# Reading a Binder Interface: Study Problems on RPABC3

The target is RPABC3 from Lotharella, a subunit shared by RNA polymerases I, II and III. The binder is a 63-residue minibinder. Everything here is computed, structures and outcomes alike: a structure prediction model's interface score, not an assay, decides how each variant fares.

Target sequence: MDNNLIYRDLFKVIGKDFDGKKYEKTSRILMQSFFNDVELWLDIHSYYFPITFSDMIIFGINIISDSNLTNVYNFVDKEFNNFKYLMSGVIFSIQTVKITNIKKKIIHASFGGLLMKLILPYNSTKLFGIGMHILISISKI

Starting binder sequence: MKLTKKQLKKVIELGFDKYGVAIIIIKPNDDGTFNPVVIPKDNPKEPTEEQADKLLEKVLKED

Predicted structure:
């Protein structure tokens, strides 16, 4: 399981639908890592998975490869005791930017049109690749 | 619909791969069962509850 895990962090929800709500059943959530200089924007199906300001969540990203699609259920099996949200998608963009003289990576993924934007320090050792199939997981604490 | 752990594993294993599931939302119950919701990938933003329920039933009926 750990060889497929490429990112895991604890986030606090700090914003929801800042630009208004385009779809009734989905929300765009802004989250800030407790431990790292990482910002996460994520579209979620909030109708079935209620999420509000100041919620704390465990966020994970696993690789799904063509030869390893069957490992998805093993990842989830370990954490069945918590309310969970699972979503599969593809990384379609990785950019390097400079914000106030600090280099950052911006990673975008799409989950059938629901979007992720993950902004993290450039020196992160995590291996993200364009075209990578991923499973994200969210657990509320 | 309440599912056992074995049924939930089936939904996870088959849903993403074979049945066009984009999202699985899993609510555990106090008795060790689960109430999952599955969302289709062709309309993840505005599925009806009826579409979601039919997809879950379809995945569960697969041998």
């Amino acid at each position: 399981m750990d060889n497929n895990l490429i990112y895991r962090d604890l986030f606090k929800v700090i914003g929801k639908d800042f630009d208004g709500k385009k779809y009734e059943k989905t929300s765009r959530i802004l989250m800030q890592s407790f431990f790292n200089d990482v910002e996460l924007w994520l579209d979620i199906h909030s109708y079935y998975f209620p999420i509000t300001f100041s919620d704390m969540i465990i966020f994970g990203i696993n690789i799904i490869s063509d030869s390893n699609l069957t490992n998805v259920y093993n990842f989830v099996d370990k954490e069945f005791n918590n309310f969970k949200y699972l979503m599969s998608g593809v990384i379609f963009s990785i950019q390097t930017v400079k914000i106030t003289n600090i280099k950052k990576k911006i990673i975008h993924a799409s989950f059938g049109g629901l979007l992720m934007k993950l902004i993290l320090p450039y020196n992160s050792t995590k291996l993200f690749g364009i075209g990578m199939h991923i499973l994200i997981s969210i657990s509320k604490i | 619909m309440k599912l056992t752990k074995k049924q939930l594993k089936k939904v996870i294993e088959l849903g993403f791969d074979k049945y066009g599931v984009a999202i699985i939302i899993i609510k555990p119950n106090d008795d060790g069962t689960f109430n999952p919701v599955v969302i289709p990938k062709d309309n993840p933003k505005e599925p009806t509850e009826e579409q979601a329920d039919k997809l879950l039933e379809k995945v569960l009926k697969e041998d």

In the starting model, the binder's strand 1 pairs with a target strand: the backbones of Ala22, Ile24 and Ile26 hydrogen-bond with the target's Ser88, Leu86 and Lys84. Helix 1 lays Phe16 against the target's Leu86, Ser88 and Leu135, while Ile25 sits among the target's Tyr48, Phe49, Phe83 and Tyr85. The loop around Lys45 reaches the target's Tyr23, Gly113 and Leu114. This design is the first incumbent.

## Variant 1

**Problem:** On helix 1, Leu8 mutates to Phe and Phe16 to Met. Is this variant predicted to bind worse than the incumbent?

**Solution:** Yes, much worse, so the incumbent stays. Met16 keeps only the target's Leu135, losing Leu86 and Ser88. Phe8 finds just a faint touch on the target's Tyr73, where Leu8 had no steady contact. Losing the aromatic ring at 16 probably hurts, though the mutations were not separated.

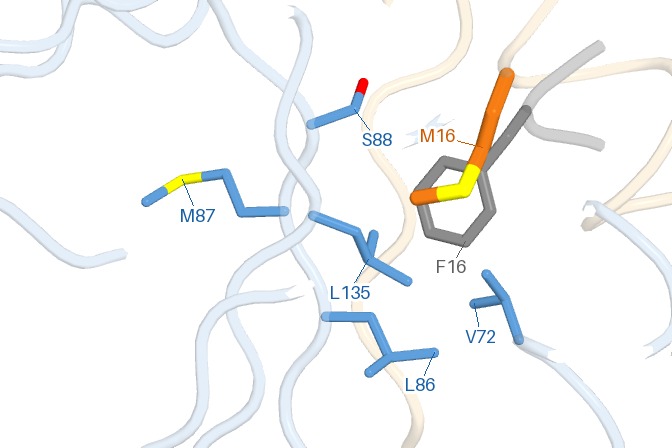
Close-up of Phe16 to Met with the target's Leu86, Ser88 and Leu135; old side chain gray, new one orange, target residues blue. Dashes in these pictures mark polar contacts in a single prediction; the text counts only contacts that most of the models share.

## Variant 2

**Problem:** Ile24 (strand 1) mutates to Val, Lys45 (loop) to Ser and Glu49 (helix 2) to Leu. In which direction does predicted binding change?

**Solution:** Downward; the incumbent stays. Val24 keeps its backbone hydrogen bond with the target's Leu86. Ser45 still meets the target's Tyr23 but loses Gly113 and Leu114, perhaps because it is so much shorter. Leu49 trades a hydrogen bond to the target's Tyr47 for contact with Tyr48.

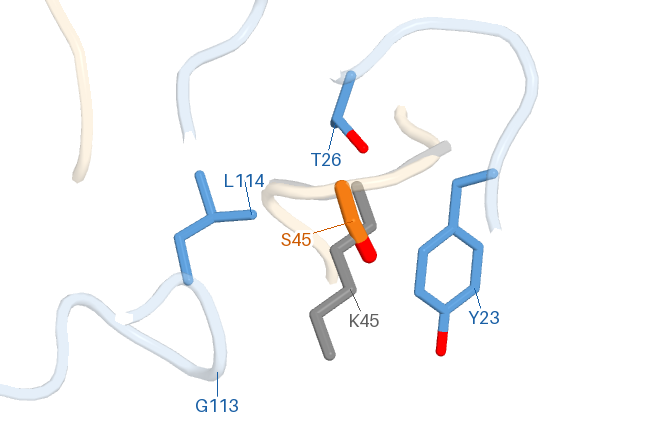
Close-up of Lys45 to Ser with the target's Tyr23, Gly113 and Leu114.

## Variant 3

**Problem:** Leu8 and Glu13 (helix 1) mutate to Phe and Lys, and Glu46 (loop) to Asp. Is this a predicted gain-of-affinity combination?

**Solution:** No, it reduces predicted affinity, and the incumbent stays. Phe8 now rests on the target's Tyr73 and Val76, yet that does not rescue the variant. Lys13 only grazes the target's Asp66 and Leu69. Asp46, one carbon shorter than Glu, gives up the target's Tyr23 for a weak touch on Lys25, a possible cost.

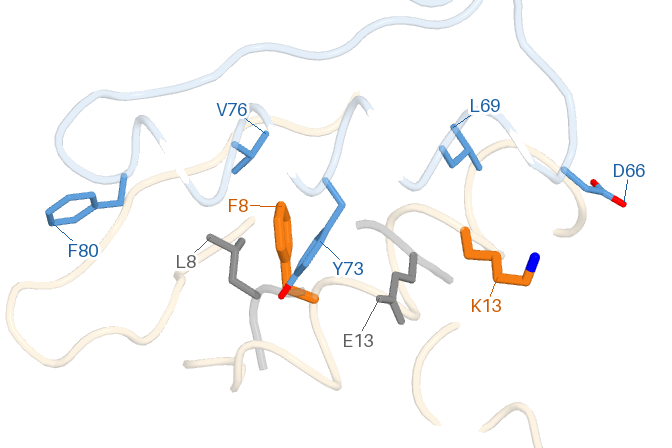
Close-up of Leu8 to Phe and Glu13 to Lys with the target's Asp66, Leu69, Tyr73 and Val76.

## Variant 4

**Problem:** Lys9 (helix 1) mutates to Arg and Phe34 (strand 2) to Leu. Is the variant a poorer predicted binder than the incumbent?

**Solution:** Yes, a poorer one; the incumbent stays. The contacts alone do not show why: Arg9 gains the target's Tyr73, and Leu34 still covers the target's Phe80. One inference is that Leu, lacking an aromatic ring, is a weaker partner for Phe80.

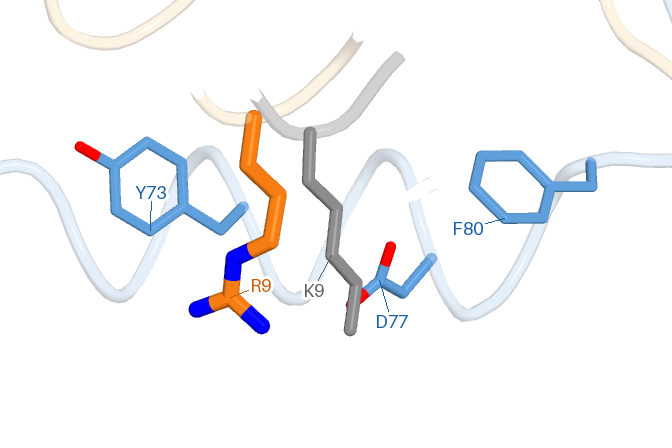
Close-up of Lys9 to Arg with the target's Tyr73, Asp77 and Phe80.

## Variant 5

**Problem:** Say we engineer Ile24 to Tyr and Ile25 to Tyr, neighbors on strand 1. Predicted gain, loss, or no real change?

**Solution:** Loss, and a large one; the incumbent stays. Ile24 had its backbone bond with the target's Leu86, and Ile25 had its pocket of Tyr48, Phe49, Phe83 and Tyr85. The model can no longer place either residue reliably. Two bulky rings may simply not fit where isoleucines did.

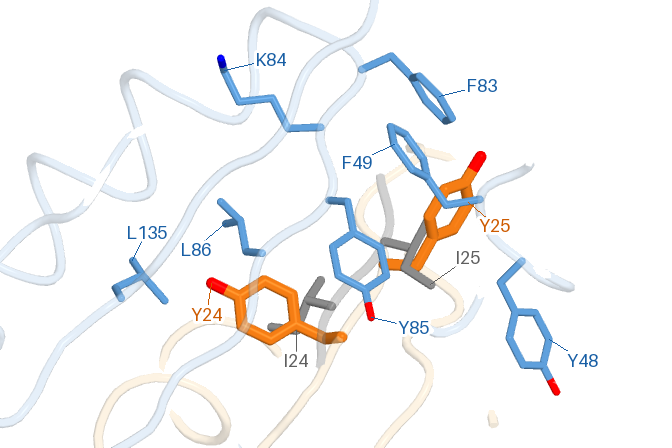
Close-up of Ile24 to Tyr and Ile25 to Tyr with the target's Tyr48, Phe49, Phe83, Tyr85 and Leu86.

## Variant 6

**Problem:** Glu13 (helix 1) mutates to Ile, Ala22 (strand 1) to Ser and Val37 (strand 2) to Thr. Does the combination tend to improve or spoil predicted binding?

**Solution:** It tends to improve it, and this variant becomes the incumbent. Glu13 had no steady partner; Ile13 settles on the target's Thr70 and Tyr73, where an uncharged, greasy side chain plausibly suits better. Ser22 keeps the backbone bond with the target's Ser88, and Thr37 keeps Tyr48. The credit remains shared.

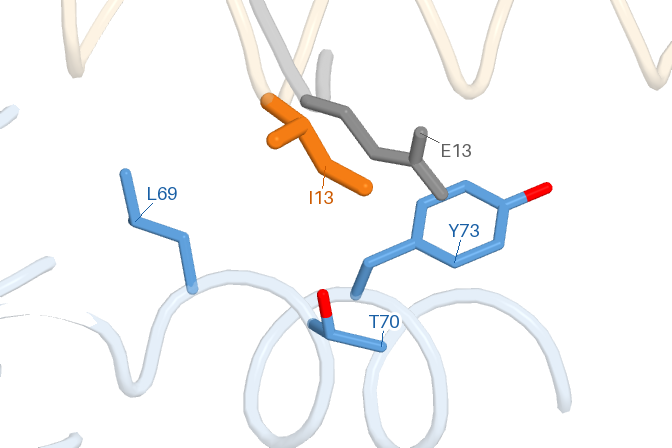
Close-up of Glu13 to Ile with the target's Leu69, Thr70 and Tyr73.

## Variant 7

**Problem:** Ile25 and Ile26 (strand 1) mutate to Val and Tyr, and Pro47 (loop) to Met. Is the variant predicted to bind worse than the incumbent?

**Solution:** Yes, worse; the incumbent stays. The smaller Val25 loses the target's Phe49. Tyr26 keeps its contacts with the target's Phe80, Lys84 and Leu86. Met47 loses both its packing on the target's His45 and its backbone hydrogen bond to Lys25. The thinner contacts at 25 and 47 may together explain the drop.

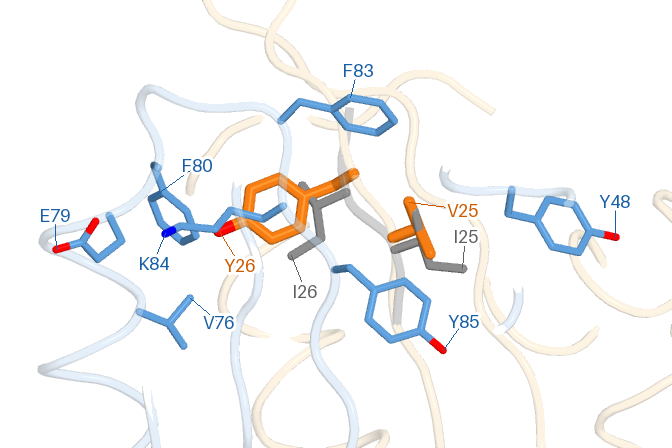
Close-up of Ile25 to Val and Ile26 to Tyr with the target's Tyr48, Phe80, Phe83, Lys84 and Tyr85.

## Variant 8

**Problem:** Ile13 (helix 1) mutates to Met, Lys41 (loop) to Ser and Glu49 (helix 2) to Leu. In which direction does predicted binding change?

**Solution:** Downward; the incumbent stays. Met13 shifts to the target's Leu69, leaving Thr70 and Tyr73. Ser41 drops a faint touch on Gly112. Leu49 cannot replace Glu49's hydrogen bond to the target's Tyr47 and finds no steady contact, which is a likely part of the loss.

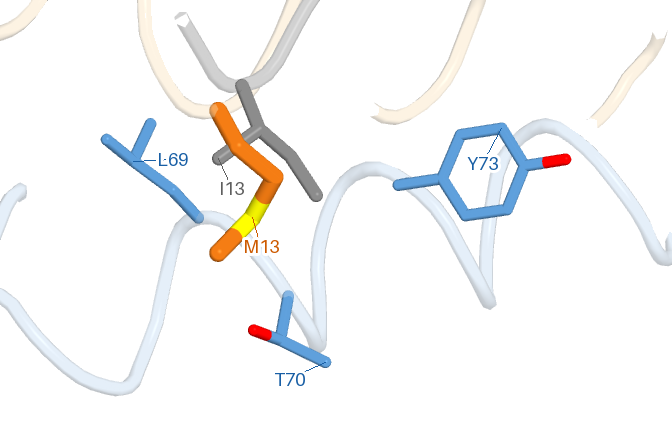
Close-up of Ile13 to Met with the target's Leu69, Thr70 and Tyr73.

## Variant 9

**Problem:** Lys27 (strand 1) mutates to Glu, Lys45 (loop) to Tyr and Ala52 (helix 2) to Met. Is this a predicted gain-of-affinity combination?

**Solution:** Yes, predicted affinity improves, giving a new incumbent. Tyr45 keeps the target's Tyr23, Gly113 and Leu114, while its side chain hydrogen-bonds to Gly113's backbone and its own backbone bonds to His45. Met52 packs on the target's Tyr48, which Ala52 only brushed; Glu27 stays on Phe83. A ring that also carries a hydroxyl plausibly helps at 45, but no mutation is isolated.

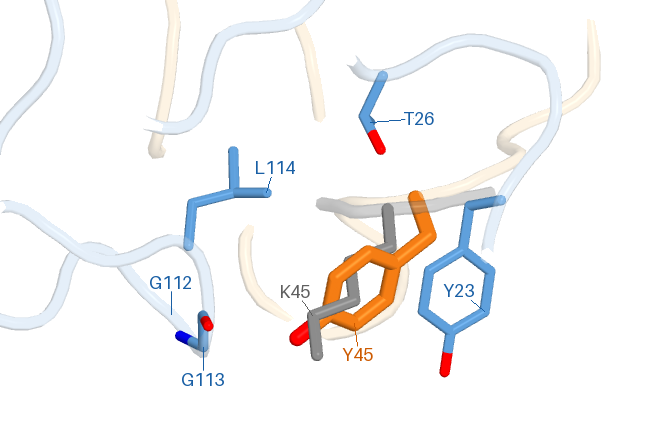
Close-up of Lys45 to Tyr with the target's Tyr23, Gly112, Gly113 and Leu114.

## Variant 10

**Problem:** Ile24 (strand 1) mutates to Ala and Phe34 (strand 2) to Pro. Is the variant a poorer predicted binder than the incumbent?

**Solution:** Yes, far poorer; the incumbent stays. Ile24's backbone bond with the target's Leu86 and Phe34's packing on Phe80 both go, as the model cannot settle either new residue. Proline is a poor fit for strands, a probable contributor, though Ala24 may share the blame.

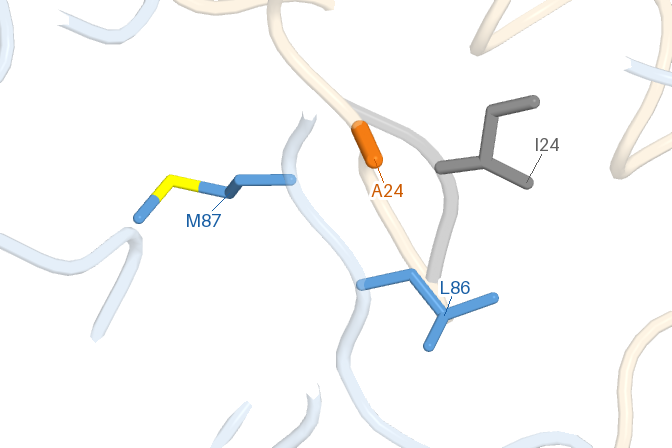
Close-up of Ile24 to Ala with the target's Leu86 and Met87.

## Variant 11

**Problem:** Say we engineer Phe34 (strand 2) to Tyr, Tyr45 (loop) to Lys and Glu46 (loop) to Asp. Predicted gain, loss, or no real change?

**Solution:** Loss; the incumbent stays. Tyr34 still packs on the target's Phe80. Lys45 still packs on Tyr23, Gly113 and Leu114 but loses the hydrogen bonds to His45 and Gly113, the likeliest cost. Asp46 swaps faint touches on the target's Tyr23 and Glu24 for one on Lys25.

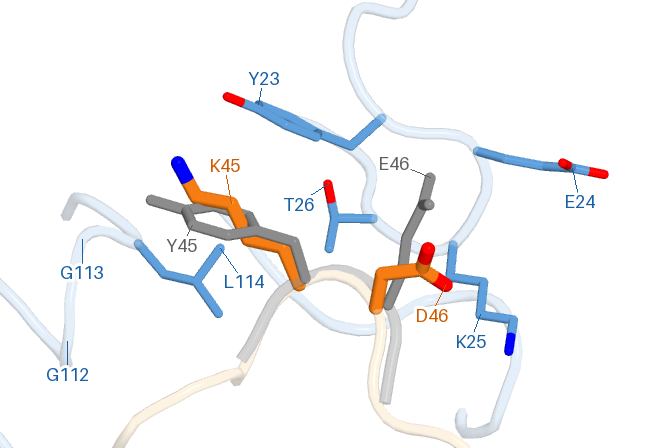
Close-up of Tyr45 to Lys and Glu46 to Asp with the target's Tyr23, Glu24, Lys25, Gly113 and Leu114.

## Variant 12

**Problem:** Ile13 (helix 1) mutates to Glu, Glu27 (strand 1) to Phe and Tyr45 (loop) to Lys. Does the combination tend to improve or spoil predicted binding?

**Solution:** It tends to spoil it, badly; the incumbent stays. Ile13 had packed on the target's Leu69 and Thr70; Glu13 meets Tyr73 instead, putting a charge among largely greasy neighbors, a plausible penalty. Phe27 still packs on the target's Phe83. Lys45 again lacks Tyr45's two hydrogen bonds.

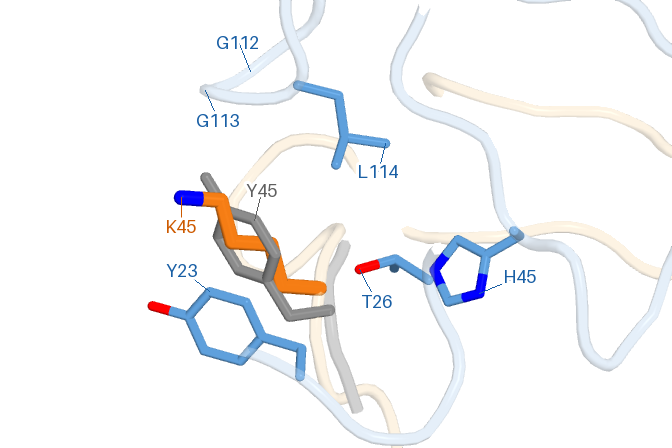
Close-up of Tyr45 to Lys with the target's Tyr23, His45, Gly113 and Leu114.

## Variant 13

**Problem:** Phe16 (helix 1) mutates to Trp and Glu27 (strand 1) to Leu. Is the variant predicted to bind worse than the incumbent?

**Solution:** Yes, much worse; the incumbent stays. The contacts do not explain it well. Trp16 keeps the target's Leu86, Ser88 and Leu135, exchanging Met87 for Val72, and Leu27 stays on Phe83. Trp's extra bulk may strain the fit, but that is only an inference.

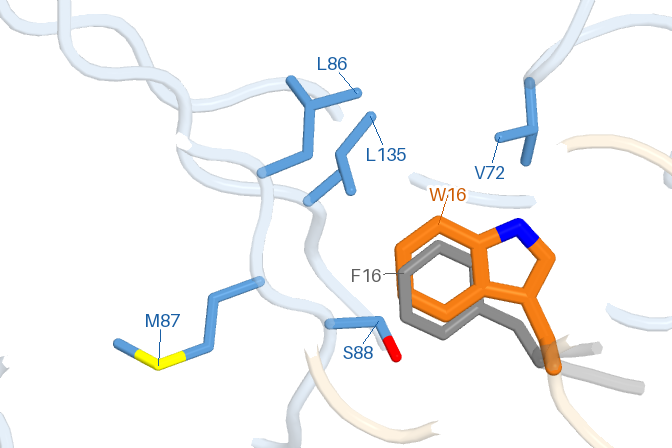
Close-up of Phe16 to Trp with the target's Val72, Leu86, Met87, Ser88 and Leu135.

## Variant 14

**Problem:** Asp17 (helix 1) mutates to Lys and Pro44 (loop) to Ile. In which direction does predicted binding change?

**Solution:** Upward, and this variant becomes the incumbent. Ile44 keeps the backbone hydrogen bond to the target's His45 and adds packing on Gly112 and Leu114, a reasonable match of greasy surfaces. Lys17 stays on the target's Leu69, as Asp17 did, so its share is unclear.

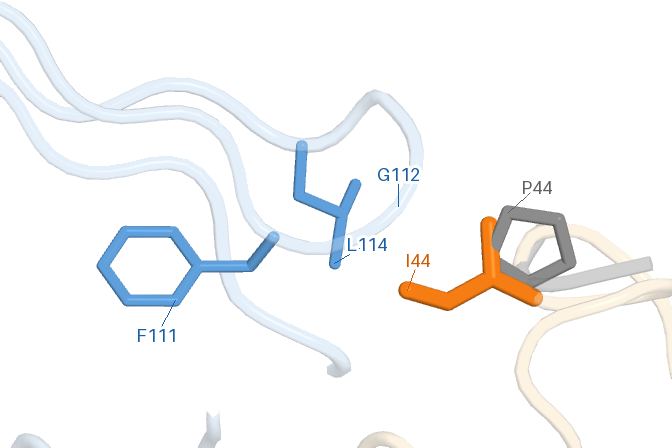
Close-up of Pro44 to Ile with the target's Phe111, Gly112 and Leu114.

## Variant 15

**Problem:** Lys5 and Phe16 (helix 1) mutate to Arg and Tyr, and Ile24 (strand 1) to Leu. Is this a predicted gain-of-affinity combination?

**Solution:** No, it reduces predicted affinity; the incumbent stays. Arg5 trades packing on the target's Phe80 for a salt bridge with Asp77. Tyr16 hydrogen-bonds to Leu86's backbone but no longer packs on that residue. Leu24 keeps its backbone bond and adds packing on Leu86. A polar hydroxyl in Phe16's greasy site may cost more than it returns.

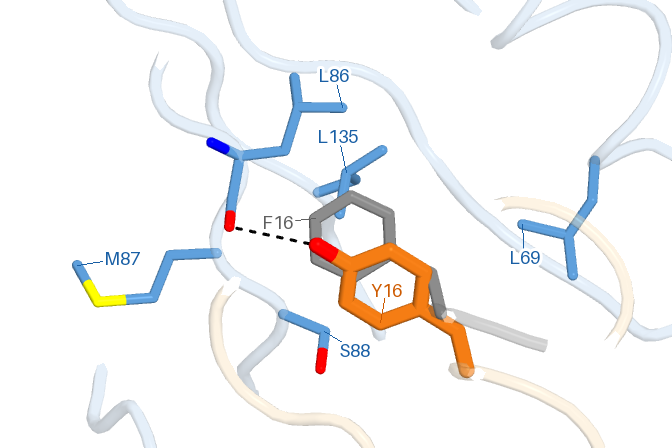
Close-up of Phe16 to Tyr with the target's Leu86, Met87, Ser88 and Leu135.

## Variant 16

**Problem:** Ile24 (strand 1) mutates to Val and Phe34 (strand 2) to Tyr. Is the variant a poorer predicted binder than the incumbent?

**Solution:** No, a roughly equivalent one, so the incumbent stays. Val24 keeps the backbone bond with the target's Leu86, and Tyr34 keeps its ring on Phe80. Both swaps are conservative, which probably explains the small effect.

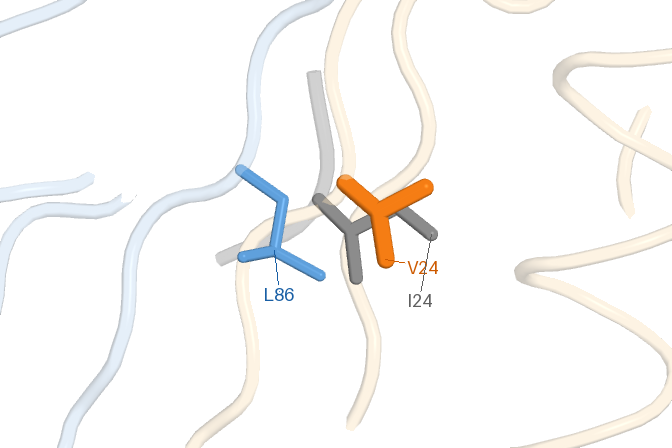
Close-up of Ile24 to Val with the target's Leu86.

## The final design

The overall best is the variant 14 design, predicted to be far better than the start.

Final binder sequence: MKLTKKQLKKVIILGFKKYGVSIIIIEPNDDGTFNPTVIPKDNIYEPTEEQMDKLLEKVLKED

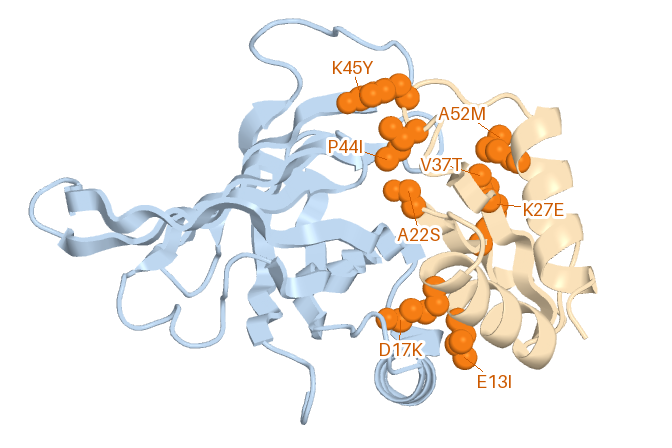
The whole final complex, target pale blue and binder pale orange, with side chains that differ from the start as orange spheres.

## What this target wants from a binder

The predictions favor a well-kept strand 1, whose backbone pairs with the target's Lys84, Leu86 and Ser88. Position 24 seems to want a mid-sized branched side chain: Ile works and Val appears tolerated, while Tyr and Ala appear in collapsed variants. Ile is also the best choice seen at 25.

On helix 1, keep Phe16: Met, Trp and Tyr all appear in losing variants, though never alone. Position 13 favors Ile, facing the target's Leu69 and Tyr73, over Glu, Lys or Met. Position 34 wants an aromatic ring against the target's Phe80; avoid Pro there.

In the loop, Tyr45 looks better than Lys or Ser because it can both pack and hydrogen-bond, and Ile44 adds greasy contact with the target's Leu114. Keep Pro47 and Glu49, whose replacements lost hydrogen bonds in losing variants. Since most mutations were tested in company, treat these as leanings, not proofs.